# Nanobody variants against a YdeI/OmpD-associated family protein

Our target was a YdeI/OmpD-associated family protein from *Streptomyces anulatus*.

Target sequence: MRPVGIAVFEARDRDREEKPVWEFDAAQLARFQAEPRAWEWFSGQAPSYRKSAIHYVISAKRDETRERRLDQLIADSLEGVRLKQFRRPGT

Starting nanobody, numbered sequentially along the chain: QVQLQESGGGLVQAGGSLRLSCAASGRRLITYSVGWFRQAPGKEREFVAAISLLRSTTKYVDSVKGRFTISRDNSKNTVYLEMNSLKPEDTAVYYCGANRDVSKDLDDPSDVEYWGQGTQVTVSS

Backbone model:
Amino acid sequence: MRPVGIAVFEARDRDREEKPVWEFDAAQLARFQAEPRAWEWFSGQAPSYRKSAIHYVISAKRDETRERRLDQLIADSLEGVRLKQFRRPGT
Amino acid sequence: QVQLQESGGGLVQAGGSLRLSCAASGRRLITYSVGWFRQAPGKEREFVAAISLLRSTTKYVDSVKGRFTISRDNSKNTVYLEMNSLKPEDTAVYYCGANRDVSKDLDDPSDVEYWGQGTQVTVSS
């Protein structure tokens, strides 16, 4: 039995569609994916971290600030570390 | 974590050219902003040029604009400072410095997290 949940899993997803969507825009995603080792590492992180990191980038109002935040996220991901403000103690 | 070593300094006549290298080990420089600073005898270390992590945006002190070019070669994990039209007042020990904090512009020595050991540039008249 596959719950891909095609029914169960999809129902959960629909129930959560009312929440704000934390996604990179196309240009941001393209920039991140242009560093495939960083993207692979980031994509393997816990969903809660990924959501927080995406929000950190996209919530900036100025284009320059969004670009700088994305630079930091990509650079940290290339080094295999989380953004400083979201690291666990001792990491 | 990152170790920096400058090279390429030396004695050159006014009007001449030199290319300095800042080679890194331990970490990839693409994830660091890198700056060149210089210190003449009896003076404080001052900003010369910087190149940002990833996108390689550059910044220069006014006195070197048009004469100096900073660049990065990721395959060699090295940042360069190409210095043309050198003047006696460019005489100094040149240091490369690095950090990984995008909130720092790296135009002040206090922003530097990791320093190289320096290379002497002497410009004779």

All structures and binding effects here are computed estimates that experiments would need to confirm.

## Arg28Asn + Leu53Met

We began with Arg28Asn + Leu53Met in the binder, a pair predicted to underperform the starting design. Arg28, in CDR1, had only grazed the target's Leu78 and Glu79, while Leu53, in CDR2, had rested against its Asp71 and Ala75. The variant had no reliable pose, and we could not separate the two effects.

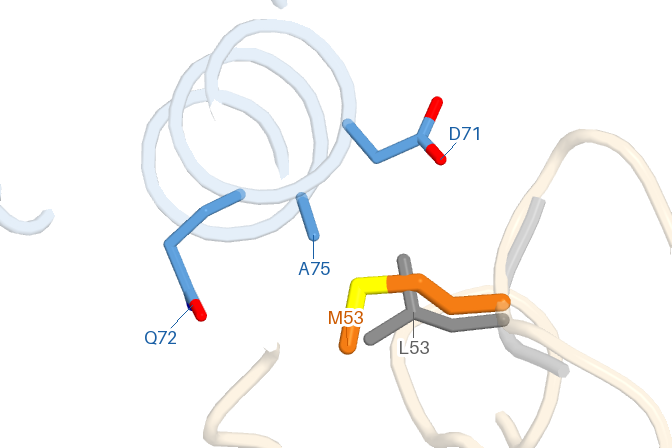
Leu53Met beside target Asp71, Gln72 and Ala75, with the old side chain gray, the new one orange and target residues blue. Each close-up shows one of several predicted models, with close polar atoms joined by dashes; some don't hold up in repeat predictions, and the text doesn't count them.

## Ser52Lys + Arg55Ser

With Ser52Lys + Arg55Ser in CDR2, binding was expected to decrease relative to the current lead, still the starting design. Ser52 had no stable contact, but Arg55 had formed salt bridges with the target's Glu67 and Asp71, despite lying near the target's positive Arg31. Serine cannot supply that charge, which may explain why the complex became uncertain, though the added lysine could also have contributed.

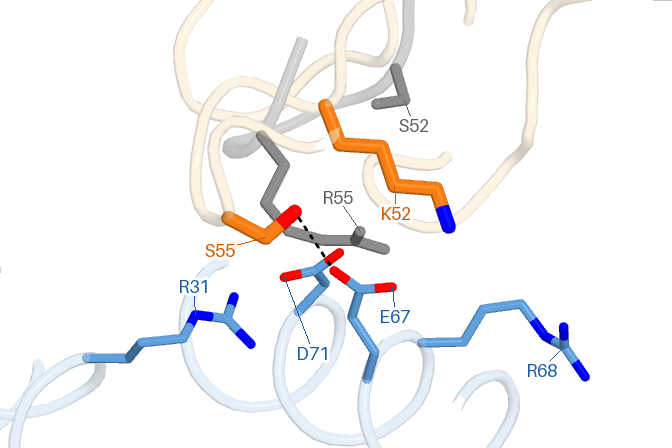
Arg55Ser and Ser52Lys with target Arg31, Glu67, Arg68 and Asp71.

## Leu54Glu + Arg100Met

The Leu54Glu + Arg100Met mutant was predicted to bind far less avidly than the current lead. Leu54 had leaned on the target's Asp71 and Ile74, and Arg100, in CDR3, had paired with its Asp76. No convincing pose emerged. Placing an acid beside Asp71 and removing Asp76's positive partner were both plausible costs.

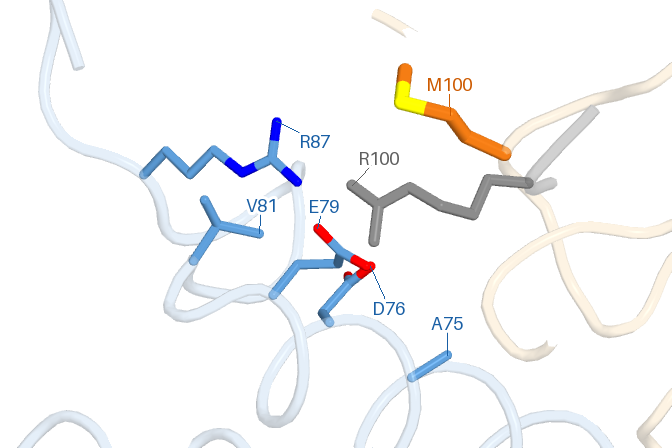
Arg100Met, laid onto the earlier design's pose, with target Ala75, Asp76, Glu79 and Arg87.

## Leu53Ala

Leu53Ala, on its own, stood far below the current lead in predicted binding. Leucine had covered Asp71 and Ala75, one turn apart on a target helix, and with alanine the binder could not be placed confidently. This suggested that the position needed more nonpolar surface than a methyl group offers.

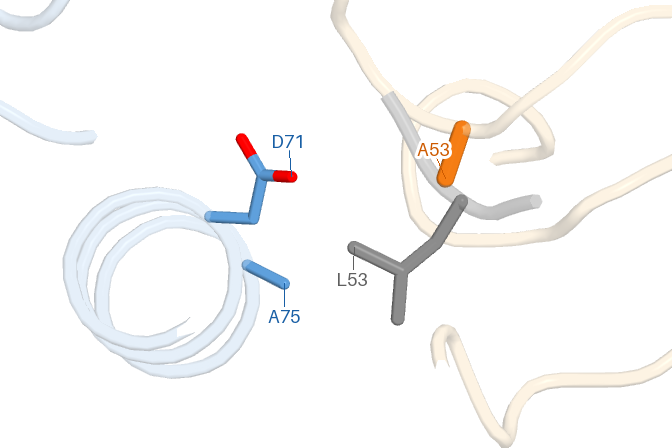
Leu53Ala with target Asp71 and Ala75.

## Thr31Leu + Arg100Lys

Once Thr31Leu + Arg100Lys was introduced, expected binding fell far below that of the current lead. Thr31, in CDR1, had sat against the target's Ala75 and Leu78 and hydrogen-bonded to its Glu79. The variant gave no dependable pose. Leucine may have crowded that spot, or lysine, though still positive, may have lacked arginine's reach toward target Asp76.

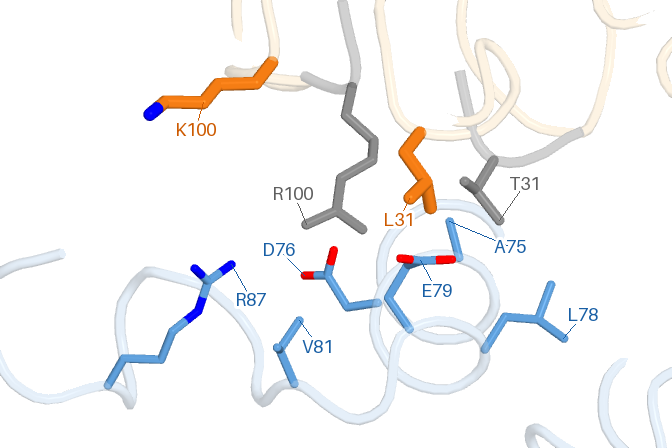
Thr31Leu and Arg100Lys with target Ala75, Asp76, Leu78 and Glu79.

## Ile30Arg + Asp108Glu

The Ile30Arg + Asp108Glu mutant was predicted to bind more avidly than the current lead, and it took over that role. Ile30, in CDR1, had made no lasting contact, whereas arginine reached Glu35 in a target loop and formed a salt bridge. Position 108, in CDR3, had no consistent partner before or after. The bridge was the likelier explanation, although neither substitution was tested alone.

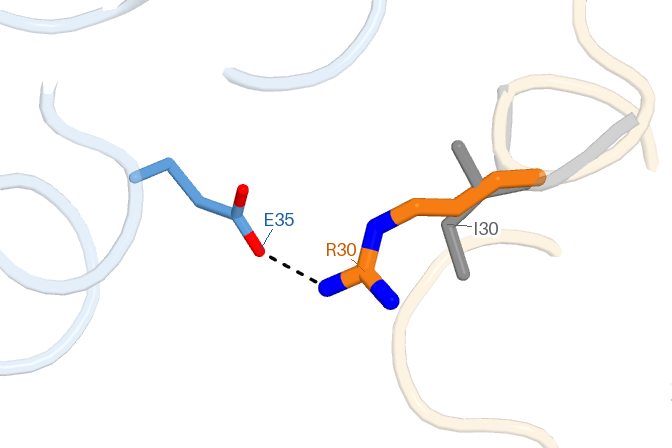
Ile30Arg with target Glu35.

## Arg28Ile + Thr31Ala

Arg28Ile + Thr31Ala was predicted to underperform the current lead and was set aside. Arg28 had lain near the target's Arg37, like charge against like. Isoleucine packed against that residue instead, with a backbone hydrogen bond to target Glu79. Ala31 gave up threonine's hydrogen bond but touched the target's Ala75, Leu78 and Glu79. Despite some new contacts elsewhere, binder Leu53 lost its hold on Asp71 and Ala75, which may have outweighed the gains.

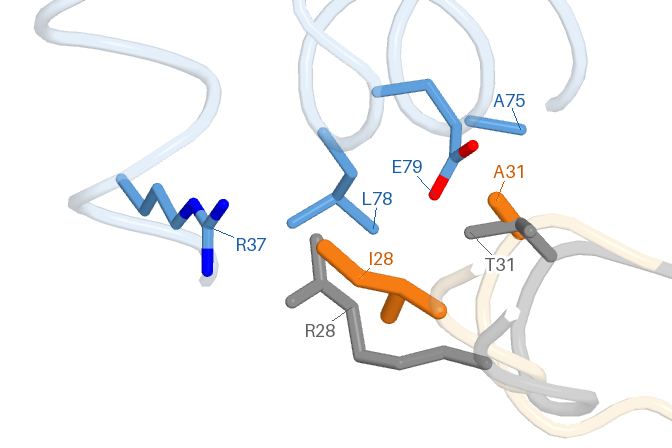
Thr31Ala and Arg28Ile with target Arg37, Ala75, Leu78 and Glu79.

## Arg28Ile

With Arg28Ile alone, binding was expected to drop sharply relative to the current lead. Removing the like-charge pairing with target Arg37 might have seemed helpful, yet no trustworthy pose remained, and the contacts did not explain why. Comparison with the previous variant suggested that Ala31 had made this isoleucine easier to accommodate.

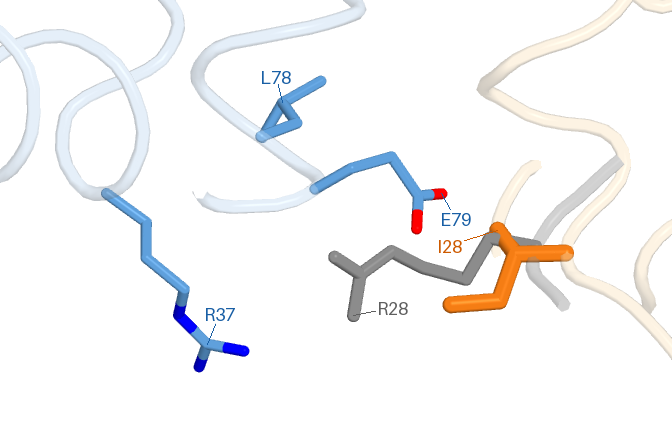
Arg28Ile with target Arg37, Leu78 and Glu79.

## Thr31Ala + Ser52Arg

The Thr31Ala + Ser52Arg mutant was predicted to bind much less avidly than the current lead. It removed threonine's hydrogen bond to target Glu79 and put a long, charged side chain where serine had needed no partner. The pose was unresolved. Both variants with a large basic residue at 52 had now fared poorly, though each carried a second substitution.

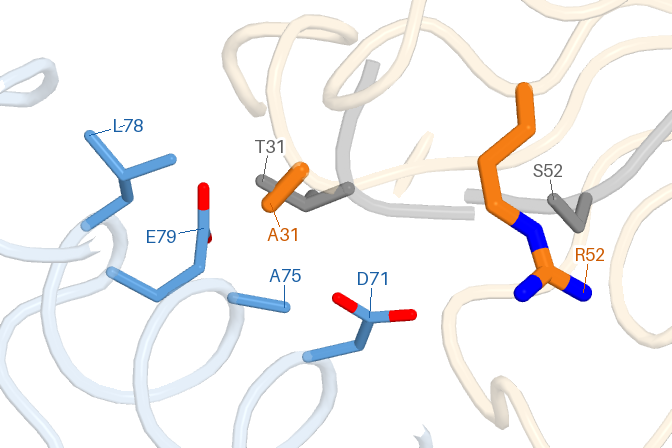
Thr31Ala and Ser52Arg with target Asp71, Ala75, Leu78 and Glu79.

## Thr31Ala + Ser33Asn

Thr31Ala + Ser33Asn outperformed the current lead in the prediction and replaced it. Ala31 nestled against the target's Ala75, Leu78 and Glu79, and although threonine's hydrogen bond to Glu79 was gone, the binder's Tyr32 now supplied one. Position 33 made no regular target contact in either form. Perhaps the smaller residue at 31 let CDR1 settle differently, but asparagine could also have shaped the loop.

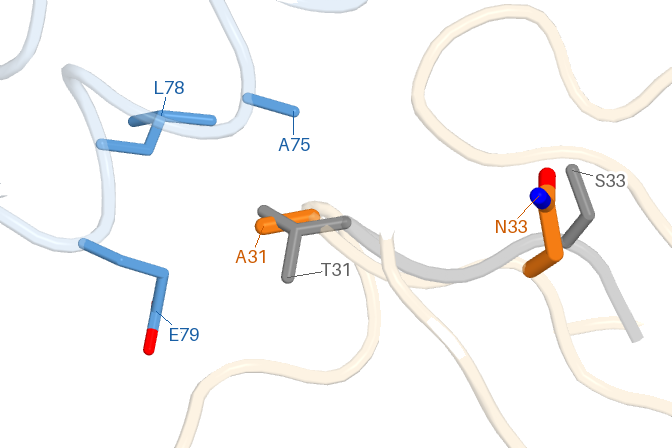
Thr31Ala and Ser33Asn with target Ala75, Leu78 and Glu79.

## Ala31Tyr + Tyr32His

For Ala31Tyr + Tyr32His, binding was expected to decrease greatly relative to the current lead. A bulky ring replaced the methyl group facing target Ala75 and Leu78, and the shorter histidine replaced the tyrosine bonded to target Glu79. No credible pose was found, consistent with crowding, a lost hydrogen bond, or both.

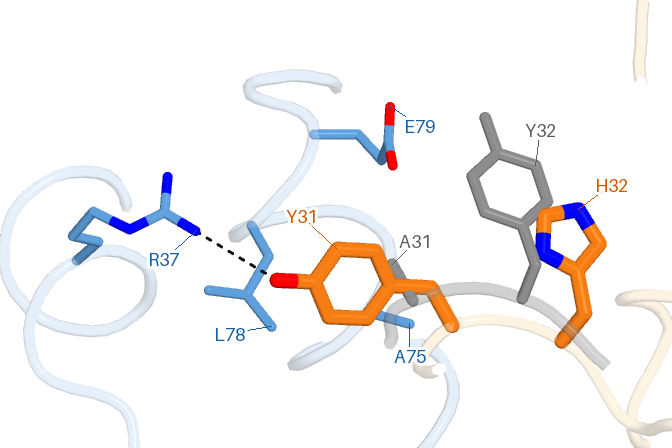
Ala31Tyr and Tyr32His with target Arg37, Ala75, Leu78 and Glu79.

## Ala31Arg + Arg100Asn

The Ala31Arg + Arg100Asn mutant was predicted to bind far less avidly than the current lead. The pose shifted, and the binder's new Arg31 took over the salt bridge to target Asp76, along with the nearby like charge of target Arg87. Asn100 only brushed Gln72 and Asp76, and binder Arg27 lost its bridge to Glu79. Supplying the charge from another loop apparently did not make up for the original arrangement.

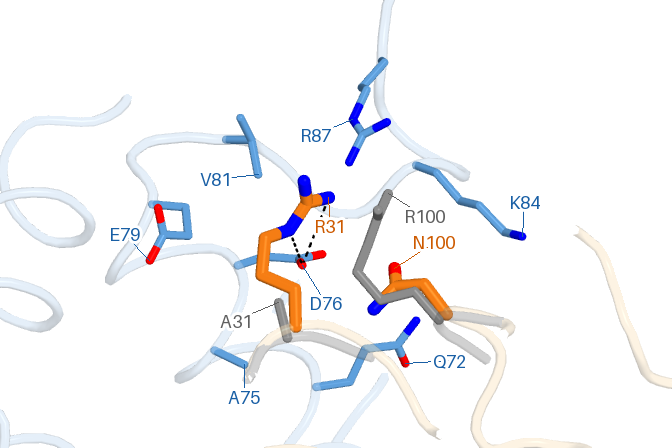
Ala31Arg and Arg100Asn, with the old binder laid onto the new pose, beside target Gln72, Asp76, Glu79 and Arg87.

## Arg27Lys + Arg28Thr

Arg27Lys + Arg28Thr, both in CDR1, came out ahead of the current lead in predicted binding and was carried forward. Lys27 still touched target Glu79 but lost arginine's salt bridge. Thr28 hydrogen-bonded to target Arg37 and, through a backbone interaction, to Glu79. Trading a like-charge neighbor for a hydrogen bond plausibly helped, though the pair was only tested together.

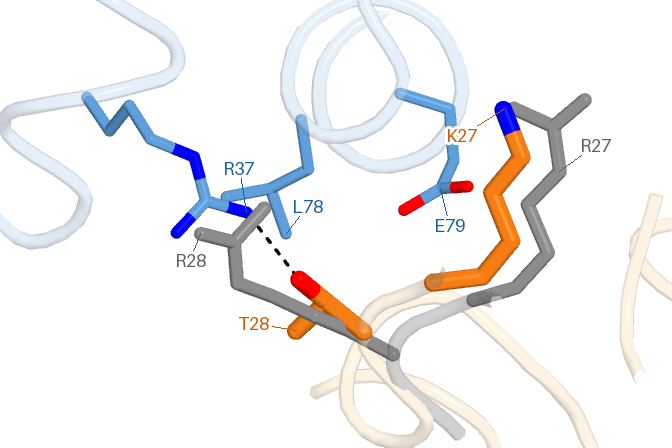
Arg28Thr and Arg27Lys with target Arg37, Leu78 and Glu79.

## Tyr32Leu + Arg55Ile

With Tyr32Leu + Arg55Ile, expected binding fell steeply from the current lead, and the binder had no well-defined placement. Tyr32 had hydrogen-bonded to target Glu79, and Arg55 had bridged to target Glu67 and Asp71. Neither hydrocarbon side chain could do those jobs, so three acidic groups probably lost partners at once.

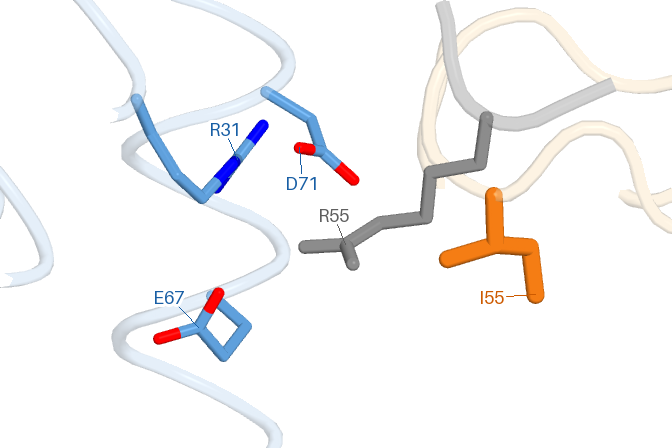
Arg55Ile, laid onto the earlier design's pose, with target Arg31, Glu67 and Asp71.

## Tyr32His + Arg100Gln

The Tyr32His + Arg100Gln mutant was predicted to bind much less avidly than the current lead. His32 scarcely reached target Glu79. Gln100 kept the backbone hydrogen bond to target Gln72 and added a hydrogen bond to the backbone of Ala75, but the Asp76 salt bridge disappeared. New CDR3 contacts with target Arg68 apparently could not compensate.

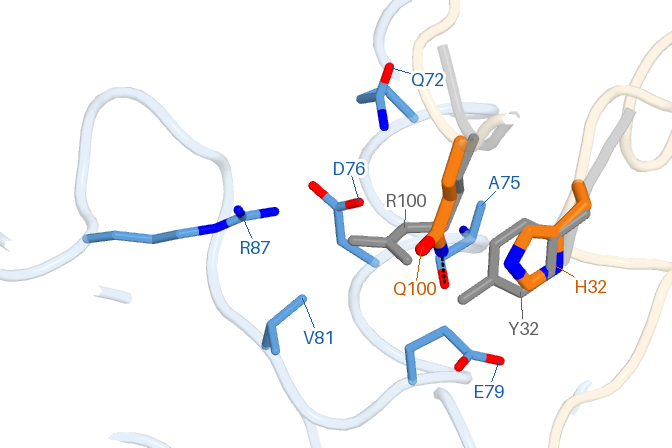
Arg100Gln and Tyr32His with target Gln72, Ala75, Asp76 and Glu79.

## Thr28Ile

Thr28Ile was predicted to outperform the current lead and succeeded it. Isoleucine exchanged threonine's hydrogen bond to target Arg37 for packing against it, while keeping the backbone bond to Glu79. Binder Leu53 gained contact with Asp71, though Lys27 and Ala31 withdrew from Glu79.

We had seen this same isoleucine fare badly earlier. It now sat alongside Lys27, Ala31 and Asn33, so its value seemed to depend on the surrounding loop.

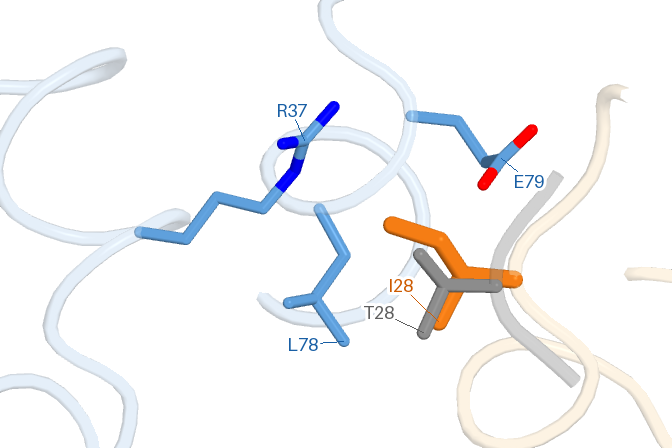
Thr28Ile with target Arg37, Leu78 and Glu79.

## Arg100Asn + Val102Phe

Once Arg100Asn + Val102Phe was introduced in CDR3, binding was expected to decrease relative to the current lead. Asn100 retained only the backbone bond to target Gln72, losing the Asp76 bridge. Val102 had lain against target Arg68, Asp71 and Gln72. Phenylalanine extended to Ala75, while binder Leu53 lost both Asp71 and Ala75. The ring may have displaced that leucine, but the missing charge could equally have been responsible.

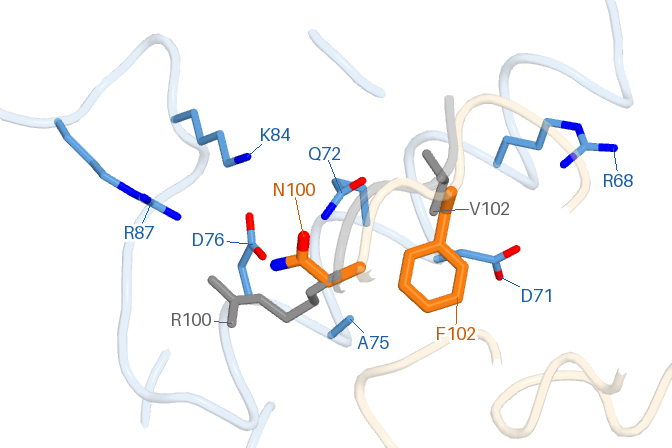
Val102Phe and Arg100Asn with target Arg68, Asp71, Gln72, Ala75 and Asp76.

## Arg30Leu + Tyr32Gly

The Arg30Leu + Tyr32Gly mutant was predicted to bind far less avidly than the current lead, with no secure pose. Leucine could not keep the salt bridge to target Glu35, and glycine left no side chain to meet Glu79. The extra flexibility of glycine may also have loosened CDR1.

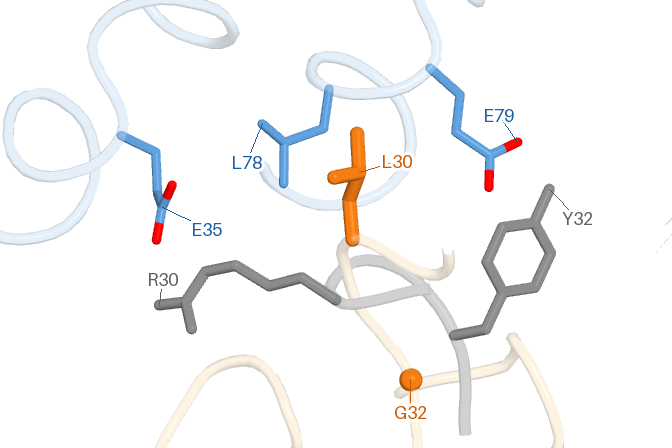
Arg30Leu and Tyr32Gly with target Glu35, Leu78 and Glu79.

## Tyr32Gly + Arg55Tyr

Tyr32Gly + Arg55Tyr stood far behind the current lead in predicted binding. Glycine again removed the ring and hydroxyl that met target Glu79, and tyrosine at 55, though large and able to hydrogen-bond, offered no positive charge to target Glu67 and Asp71. Either loss could explain why the pose remained in doubt.

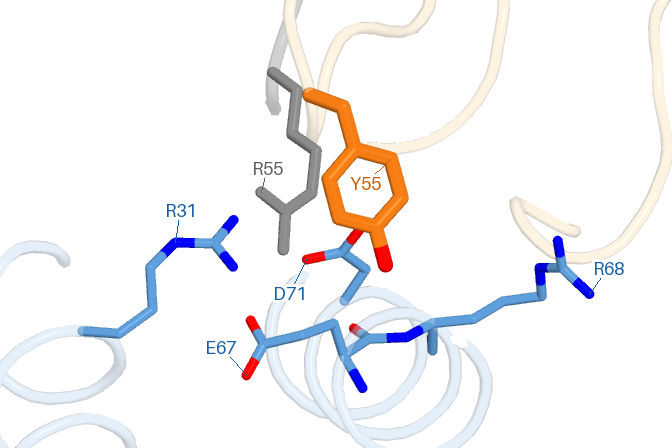
Arg55Tyr, laid onto the earlier design's pose, with target Arg31, Glu67, Arg68 and Asp71.

## The final design and what the target favored

The best design overall was the Thr28Ile variant. Relative to the start it carried Arg27Lys + Arg28Ile + Ile30Arg + Thr31Ala + Ser33Asn + Asp108Glu. It was predicted to bind far better, with a confidently modelled interface.

Final sequence: QVQLQESGGGLVQAGGSLRLSCAASGKILRAYNVGWFRQAPGKEREFVAAISLLRSTTKYVDSVKGRFTISRDNSKNTVYLEMNSLKPEDTAVYYCGANRDVSKDLDEPSDVEYWGQGTQVTVSS

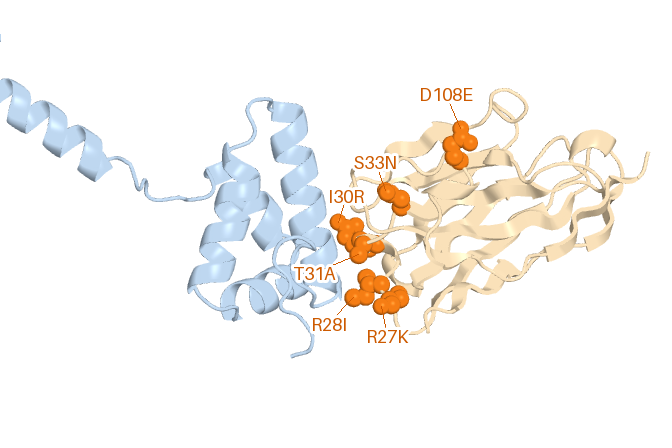
The final complex, with the target pale blue, the binder pale orange and side chains that differ from the start as orange spheres.

So what did this target want? The predictions favored giving its acidic residues partners: binder Arg55 for Glu67 and Asp71, Arg100 for Asp76, Arg30 for Glu35, and the Tyr32 hydroxyl for Glu79. Every variant that replaced one of these four lost ground, even with lysine at 100, although each also carried a second substitution.

Around those polar contacts, the predictions favored nonpolar side chains of the right size. Binder Leu53 and Leu54 covered the target's Asp71, Ile74 and Ala75, Val102 lay against its Arg68, Asp71 and Gln72, and a small Ala31 faced its Ala75 and Leu78. At binder position 28, beside target Arg37, isoleucine was preferred, but only after the rest of CDR1 had changed.

The predictions argued most directly against shrinking Leu53 to alanine. From paired substitutions, they also cautioned against bulky residues at binder positions 31, 52 and 102, an acid at 54, and stripping the positive charges or the tyrosine that met the target's acids.